Side-chain replacements in a minibinder against a DUF2249 domain-containing protein

Target, a DUF2249 domain-containing protein from Pseudomonadota: MTERIIDARWLAPPEPMELTLAALEVLEPGGRLRLLIHREPHMLFSILEEWGYAYLTHANDDGSYDILIWHQGHPAPGSDQTLP

Starting minibinder: SKEEEKILKEAKEAARIVLYELVFVEYTQVAYKKAEASKESRKILEELREKMKEPAKKAKAVARKGIAVLEEKLPSATHYLPIFRWAVKWLNAQ

Predicted structure:
């Protein structure tokens, strides 16, 4: 299981969205993408839902967001079915 | 080919414009919702709604042109078409 991290917290628009969409194009079926961004990206959620990605969001204390993205239909992070 | 590279470069720049304008629309929508929740005046809400009109119109026009160009000149390309199509759909759902 691989995770790629994109830290986009200090990038000017539209770079955060550009980098994320490019990473999604090459995301392996079992892979995960972690996006760090300074504002809640409502448009990104719309794209993820339409294009078949699952995601979890966490609002950090400093107002930034940690967004974990993976292909819909794959196990959510921390739900590995091989655990005893 | 070099012609295909030029078309894709132009599509990339168009996509940057679309995404930039949509970020502005999104930021303004967030501000609108906050003002609405705080019961701001009708004039303030209308000013925020008005601010979104030109960016949204520009994003939609650029995205539609991007679709037309790619479907005509590079129909086998799958690079920027999903972004342009999603942007038009998202803007229409507002």
């Amino acid at each position: 299981m691989t995770e790629r991290i994109i830290d986009a917290r200090w990038l000017a628009p539209p770079e955060p969205m550009e980098l994320t969409l490019a990473a999604l194009e090459v995301l392996e079926p079992g892979g995960r993408l972690r996006l760090l961004i300074h504002r809640e990206p409502h448009m990104l959620f719309s794209i993820l839902e339409e294009w078949g990605y699952a995601y979890l969001t966490h609002a950090n204390d400093d107002g930034s967001y940690d967004i974990l993205i993976w292909h819909q239909g794959h196990p959510a992070p921390g739900s590995d079915q091989t655990l005893p | 080919s070099k012609e295909e590279e030029k078309i894709l470069k132009e599509a990339k720049e168009a996509a940057r414009i679309v995404l930039y304008e949509l970020v502005f629309v999104e930021y303004t929508q967030v501000a609108y919702k906050k003002a609405e929740a705080s019961k701001e005046s009708r004039k303030i809400l209308e000013e925020l709604r008005e601010k979104m009109k030109e960016p949204a119109k520009k994003a939609k026009a650029v995205a539609r042109k991007g679709i037309a160009v790619l479907e005509e000149k590079l129909p086998s390309a799958t690079h920027y078409l999903p972004i342009f199509r999603w942007a038009v759909k998202w803007l229409n759902a507002q």

The target site combines helical residues (M17, E18, L21, A22, E25, H42, M43, S46, I47, E50, W51) with loop residues (P13, P14, R39, E40). The binder meets it with helix 1 and helix 3. All structures and binding effects here are predicted; none are measured.

Each mutant is compared with the parent sequence, the best design so far. Replacements are always in the binder.

1. Q: How would V30→F change the binder's engagement with the target? A: It weakens predicted engagement. The helix 1 valine only grazes target H42. Phenylalanine finds no lasting partner, and binder E26 stops packing against H42, suggesting that the ring disturbs this edge of the interface. V30 stays.

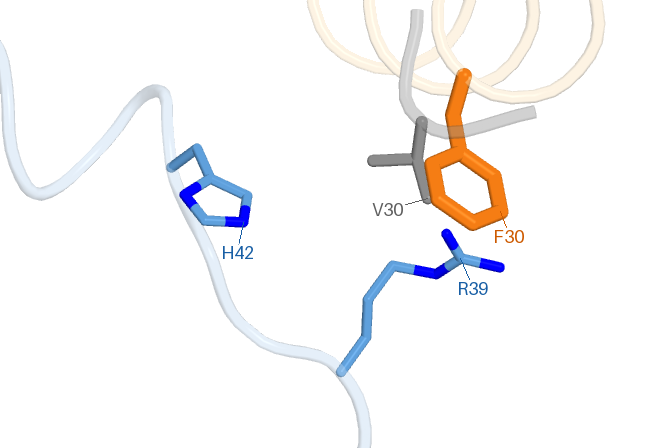
V30→F near target R39 and H42, with the old side chain gray, the new one orange and target residues blue. In every panel, a dashed line is a polar contact in that particular model; the text goes by what most predictions agree on, which may be fewer bonds.

2. Q: What's the binding verdict on I83→W? A: Unfavorable: much weaker predicted binding. The helix 3 isoleucine rests against target L21 and W51, whereas the mutant cannot be placed reliably on the target. Tryptophan is probably too large for this space, and I83 stays.

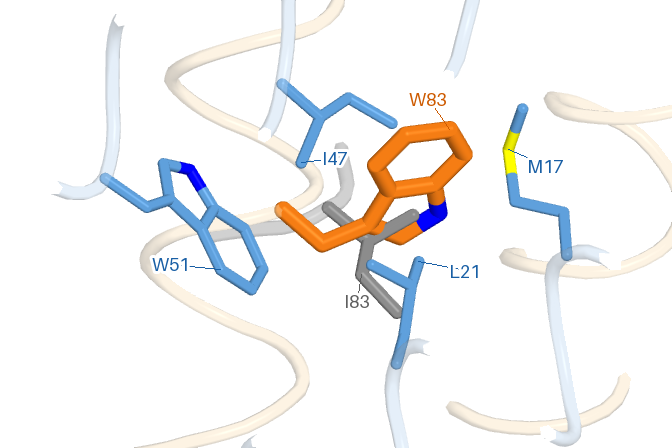
I83→W among target M17, L21, I47 and W51.

3. Q: Will the target be bound less tightly after P82→V? A: No, more tightly, by prediction. Both residues touch target W51, but removing proline may steady helix 3. Binder R16 also gains a salt bridge to target E15 and binder L19 reaches target E18, although binder W86 loses its hydrogen bond to target S46. V82 enters the parent sequence.

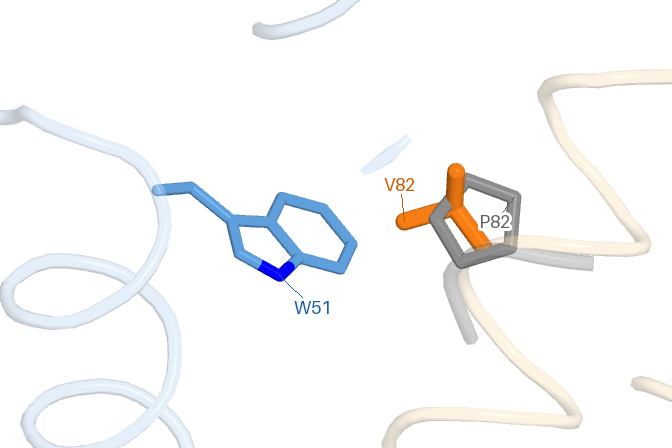
P82→V beside target W51.

4. Q: Would you expect W86→F to destabilise the complex? A: No, its predicted stability stays about the same. The smaller ring on helix 3 keeps target M43 and I47 but loses W51, and binder K89 stops packing against target E50. Phenylalanine seems sufficient for this hydrophobic patch, though W86 remains.

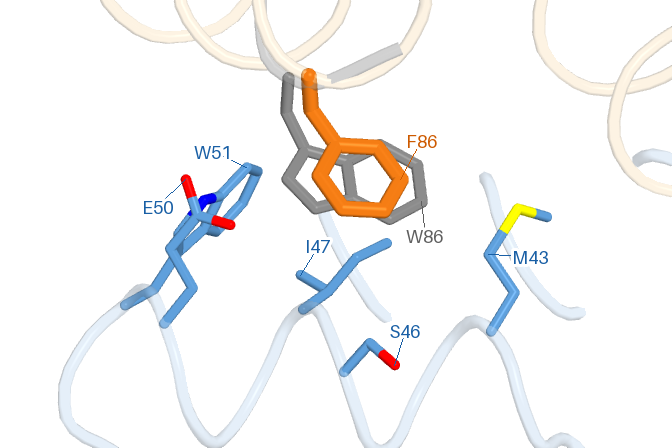
W86→F with target M43, S46, I47, E50 and W51.

5. Q: Do E26→S, Y27→D and V82→R together impair binding? A: No, they improve predicted binding. Serine keeps the hydrogen bond to target M43's backbone while giving up H42. Aspartate forms a salt bridge with target R39, where tyrosine only packed. Arginine, like valine, touches target W51, and binder W86 gains contact with target S46. The charge pairing plausibly helps, but no replacement is isolated. All three carry forward.

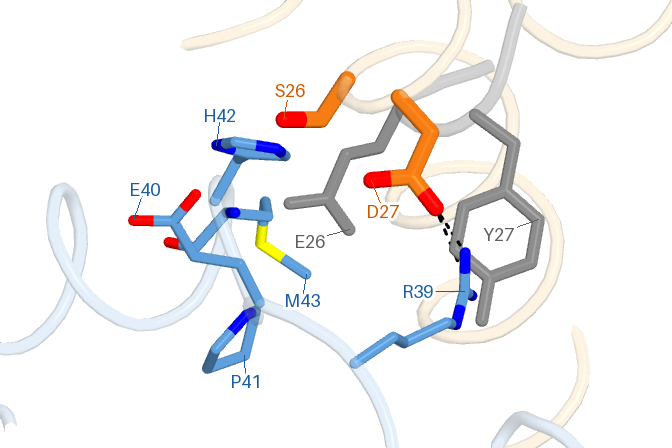
E26→S and Y27→D with target R39, E40, P41, H42 and M43.

6. Q: I need a binder at least as good as the parent sequence. Does H79→G clear that bar? A: No, it is predicted to fall short. The helix 3 histidine lies against target L21 and E25, hydrogen-bonding to the latter, while glycine scarcely reaches E25. Both the lost contacts and a more flexible helix may matter. H79 stays.

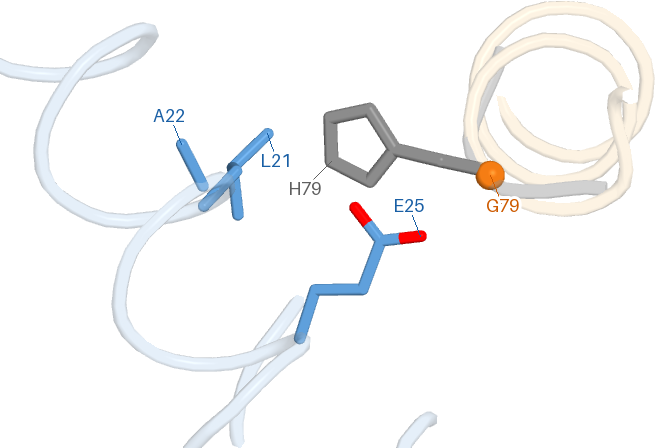
H79→G near target L21, A22 and E25.

7. Q: How would V30→A, R82→K and W86→F change engagement? A: They strengthen it in the model. Alanine still touches target H42. Lysine keeps target W51 and adds a salt bridge to E25. Phenylalanine retains target M43, S46, I47 and E50, losing W51 and the hydrogen bond to E50. W86→F alone is about neutral in mutant 4, so the gain may come from its companions or the combination. All three carry forward.

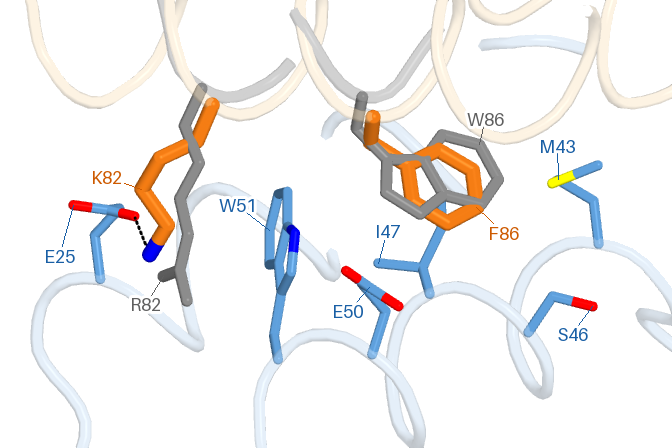
W86→F and R82→K with target E25, M43, S46, I47, E50 and W51.

8. Q: What's the binding verdict on L19→F, D27→T and F86→V? A: Unfavorable: far weaker computed binding, with no dependable bound arrangement. In the parent sequence, L19 on helix 1 meets target M17 and L21, D27 pairs with target R39, and F86 covers the patch around target M43. Crowding, lost charge or lost coverage could each contribute. None is kept.

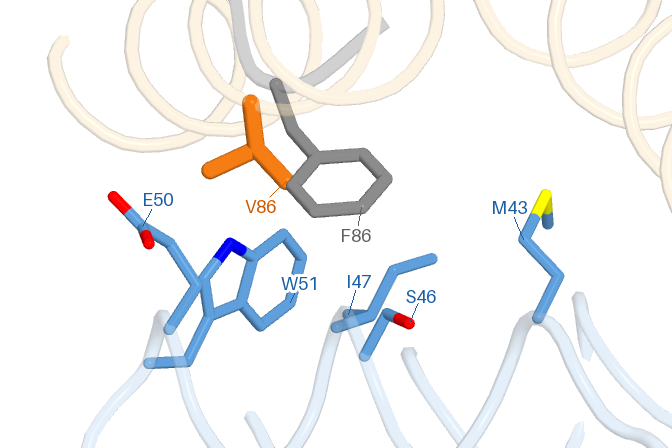
F86→V with target M43, S46, I47, E50 and W51.

9. Q: Will the target be bound less tightly after A30→T? A: No, about equally tightly, as modelled. Both side chains touch target H42, and threonine's hydroxyl apparently adds little. A30 remains.

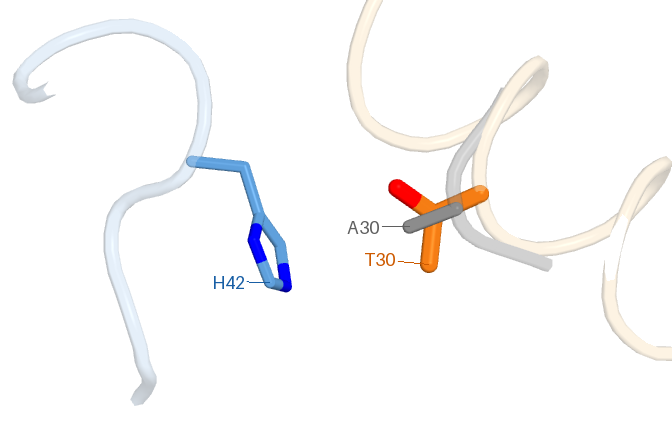
A30→T beside target H42.

10. Q: Would you expect K82→M to destabilise the complex? A: No, stability is expected to stay much the same. Methionine keeps the contact with target W51 but loses the salt bridge to E25, suggesting that this bridge is dispensable. K82 remains.

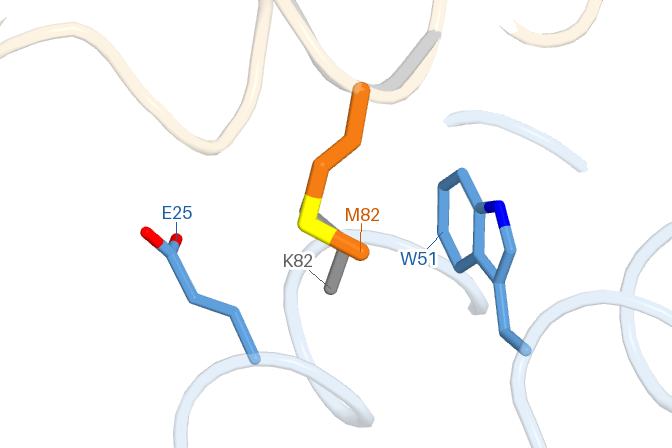
K82→M with target E25 and W51.

11. Q: Does K82→R impair binding? A: No; predicted binding is essentially intact. Arginine also lies against target W51 and, despite its charge, lacks lysine's bridge to E25. The nonpolar stretch of these long side chains may be what counts. The parent sequence is unchanged.

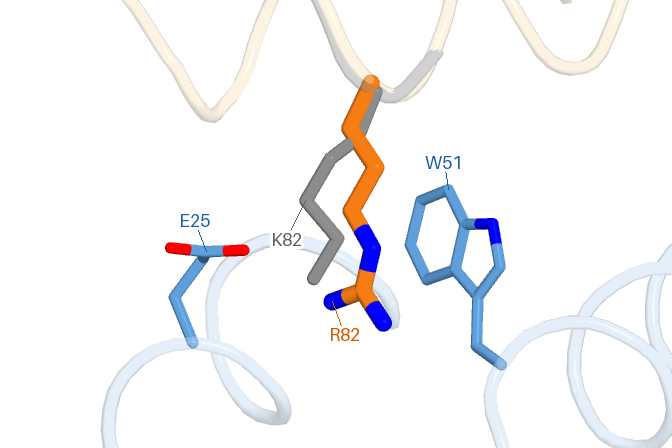
K82→R with target E25 and W51.

12. Q: Is the K89→R mutant at least as good as the parent sequence? A: Yes, it roughly matches it in the prediction. This helix 3 position keeps its salt bridge to target E50, though it no longer packs against that residue. Either positive side chain seems to serve, and K89 stays.

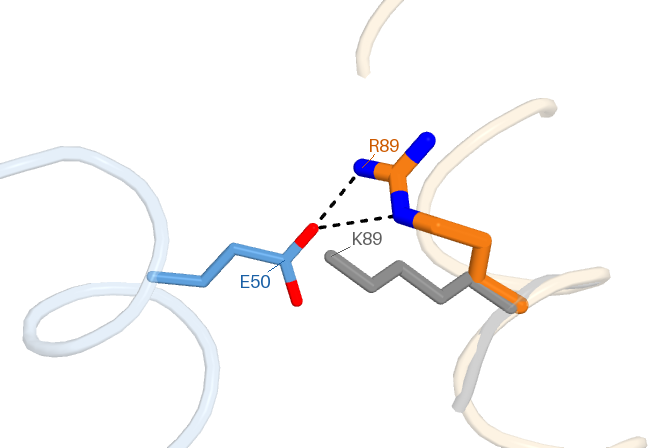
K89→R beside target E50.

13. Q: How would L19→F, Y20→W and I83→W change engagement? A: They greatly weaken predicted engagement, leaving no trustworthy placement. All enlarge residues already seated on the target: L19 on target M17 and L21, Y20 on target P13 and P14, and I83 on target L21 and W51. Given mutant 2, I83→W could explain the loss by itself. None is kept.

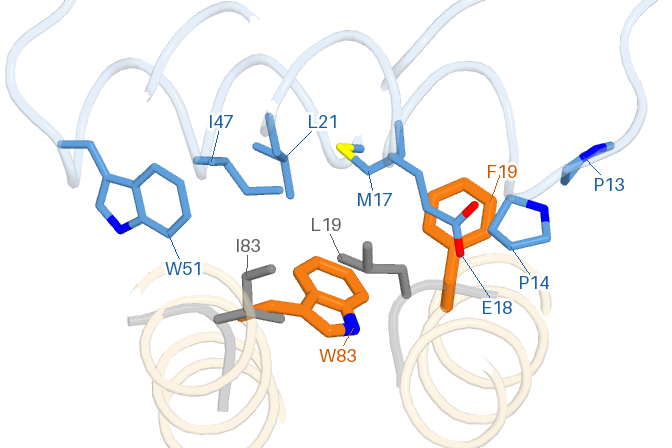
L19→F and I83→W with target P13, P14, M17, E18, L21, I47 and W51.

14. Q: What's the binding verdict on L19→W, S26→E and F86→W? A: Unfavorable: weaker modelled binding. W19 adds target P14 and I47, while E26 adds target H42 and a salt bridge to R39. W86 hydrogen-bonds to target S46 but leaves E50, and binder R16 gains a bridge to target E15. Meanwhile, binder Y20, A30 and K89 lose packing against target P14, H42 and E50, respectively. The larger side chains may displace their neighbours, offsetting the new contacts. The parent sequence stands.

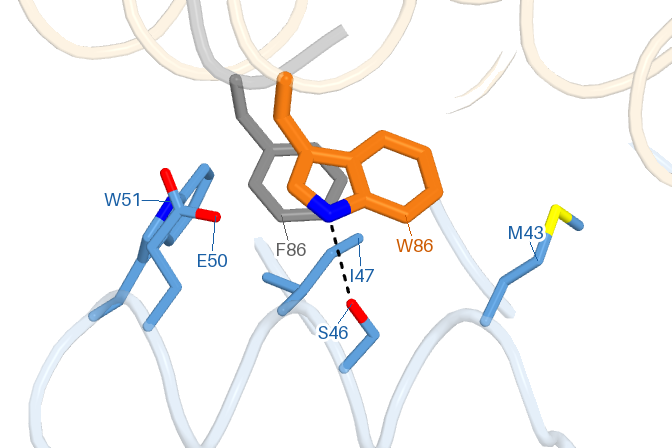
F86→W with target M43, S46, I47, E50 and W51.

15. Q: Will the target be bound less tightly after H79→K, K89→N and W90→Q? A: Yes, far less tightly, by prediction. K79 leaves target L21 and forms a salt bridge with target E25, as binder K82 loses its own. N89 gives up target E50. Q90 merely brushes target S46, whereas tryptophan rests on M43. Helix 3 probably suffers from losing hydrophobic and charged contacts together. None is kept.

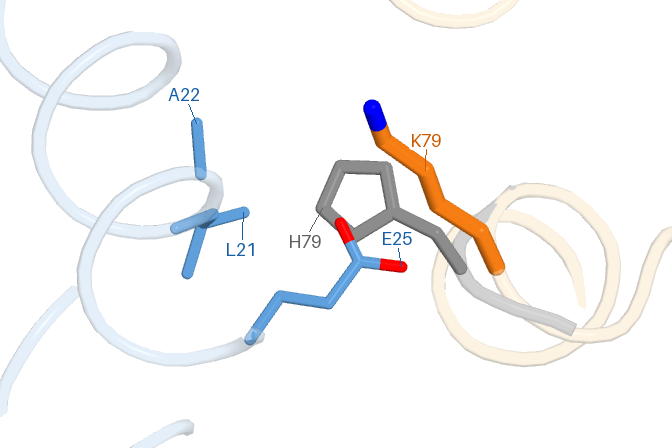
H79→K near target L21, A22 and E25.

16. Q: Would you expect R16→Y, L22→Q and A30→G to destabilise the complex? A: Yes, it is predicted to be less stable. Along helix 1, tyrosine keeps target P14 but loses the salt bridge to E18, glutamine replaces leucine against target M43, and glycine lets go of target H42. Binder L19 gains target P14, while binder S26 stops packing against M43. Lost charge pairing, added polarity and a looser helix are all possible causes. None is kept.

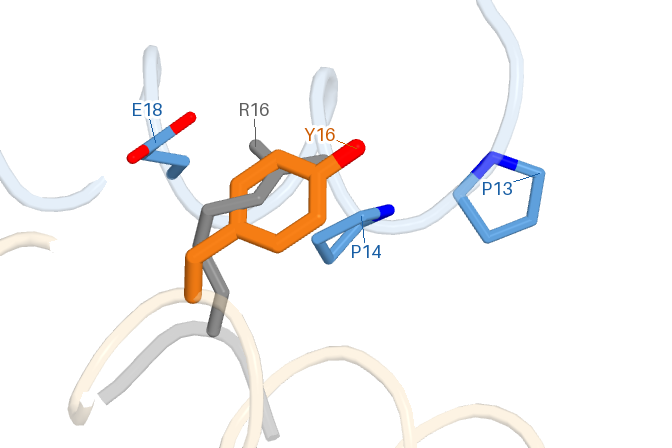
R16→Y near target P13, P14 and E18.

The best design overall is mutant 7, which differs from the start by E26→S, Y27→D, V30→A, P82→K and W86→F. It is predicted to bind far better than the start, and its interface is modelled with confidence.

Final sequence: SKEEEKILKEAKEAARIVLYELVFVSDTQAAYKKAEASKESRKILEELREKMKEPAKKAKAVARKGIAVLEEKLPSATHYLKIFRFAVKWLNAQ

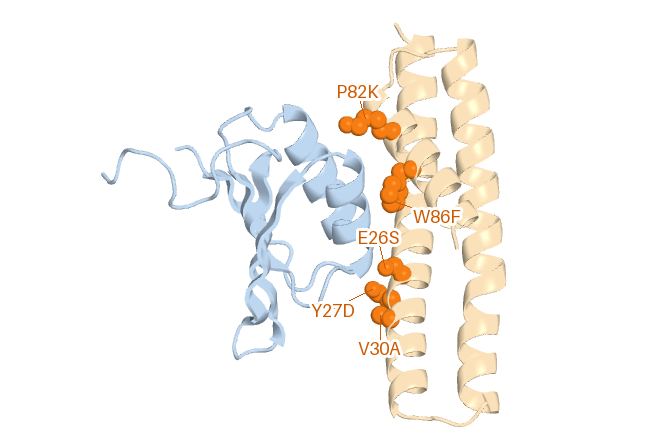
The final complex, with the target pale blue, the binder pale orange and side chains that differ from the start as orange spheres.

The predictions favor a hydrophobic centre: binder L19 and I83 around target L21, binder L22, F86 and W90 around target M43, and binder Y20 against target P13 and P14. Position 86 accepts phenylalanine or tryptophan, and position 82 accepts lysine, arginine or methionine against target W51.

Around that centre, they favor complementary polar groups: binder R16 with target E18, D27 with target R39, H79 with target E25, and lysine or arginine at 89 with target E50. Binder S26 hydrogen-bonds to the target backbone, and alanine or threonine suits position 30. Several of these preferences rest only on combined replacements.

The predictions argue against large rings at 30 and 83, proline at 82 and glycine at 79. They also disfavor combinations that enlarge L19 or strip away the contacts of K89 and W90.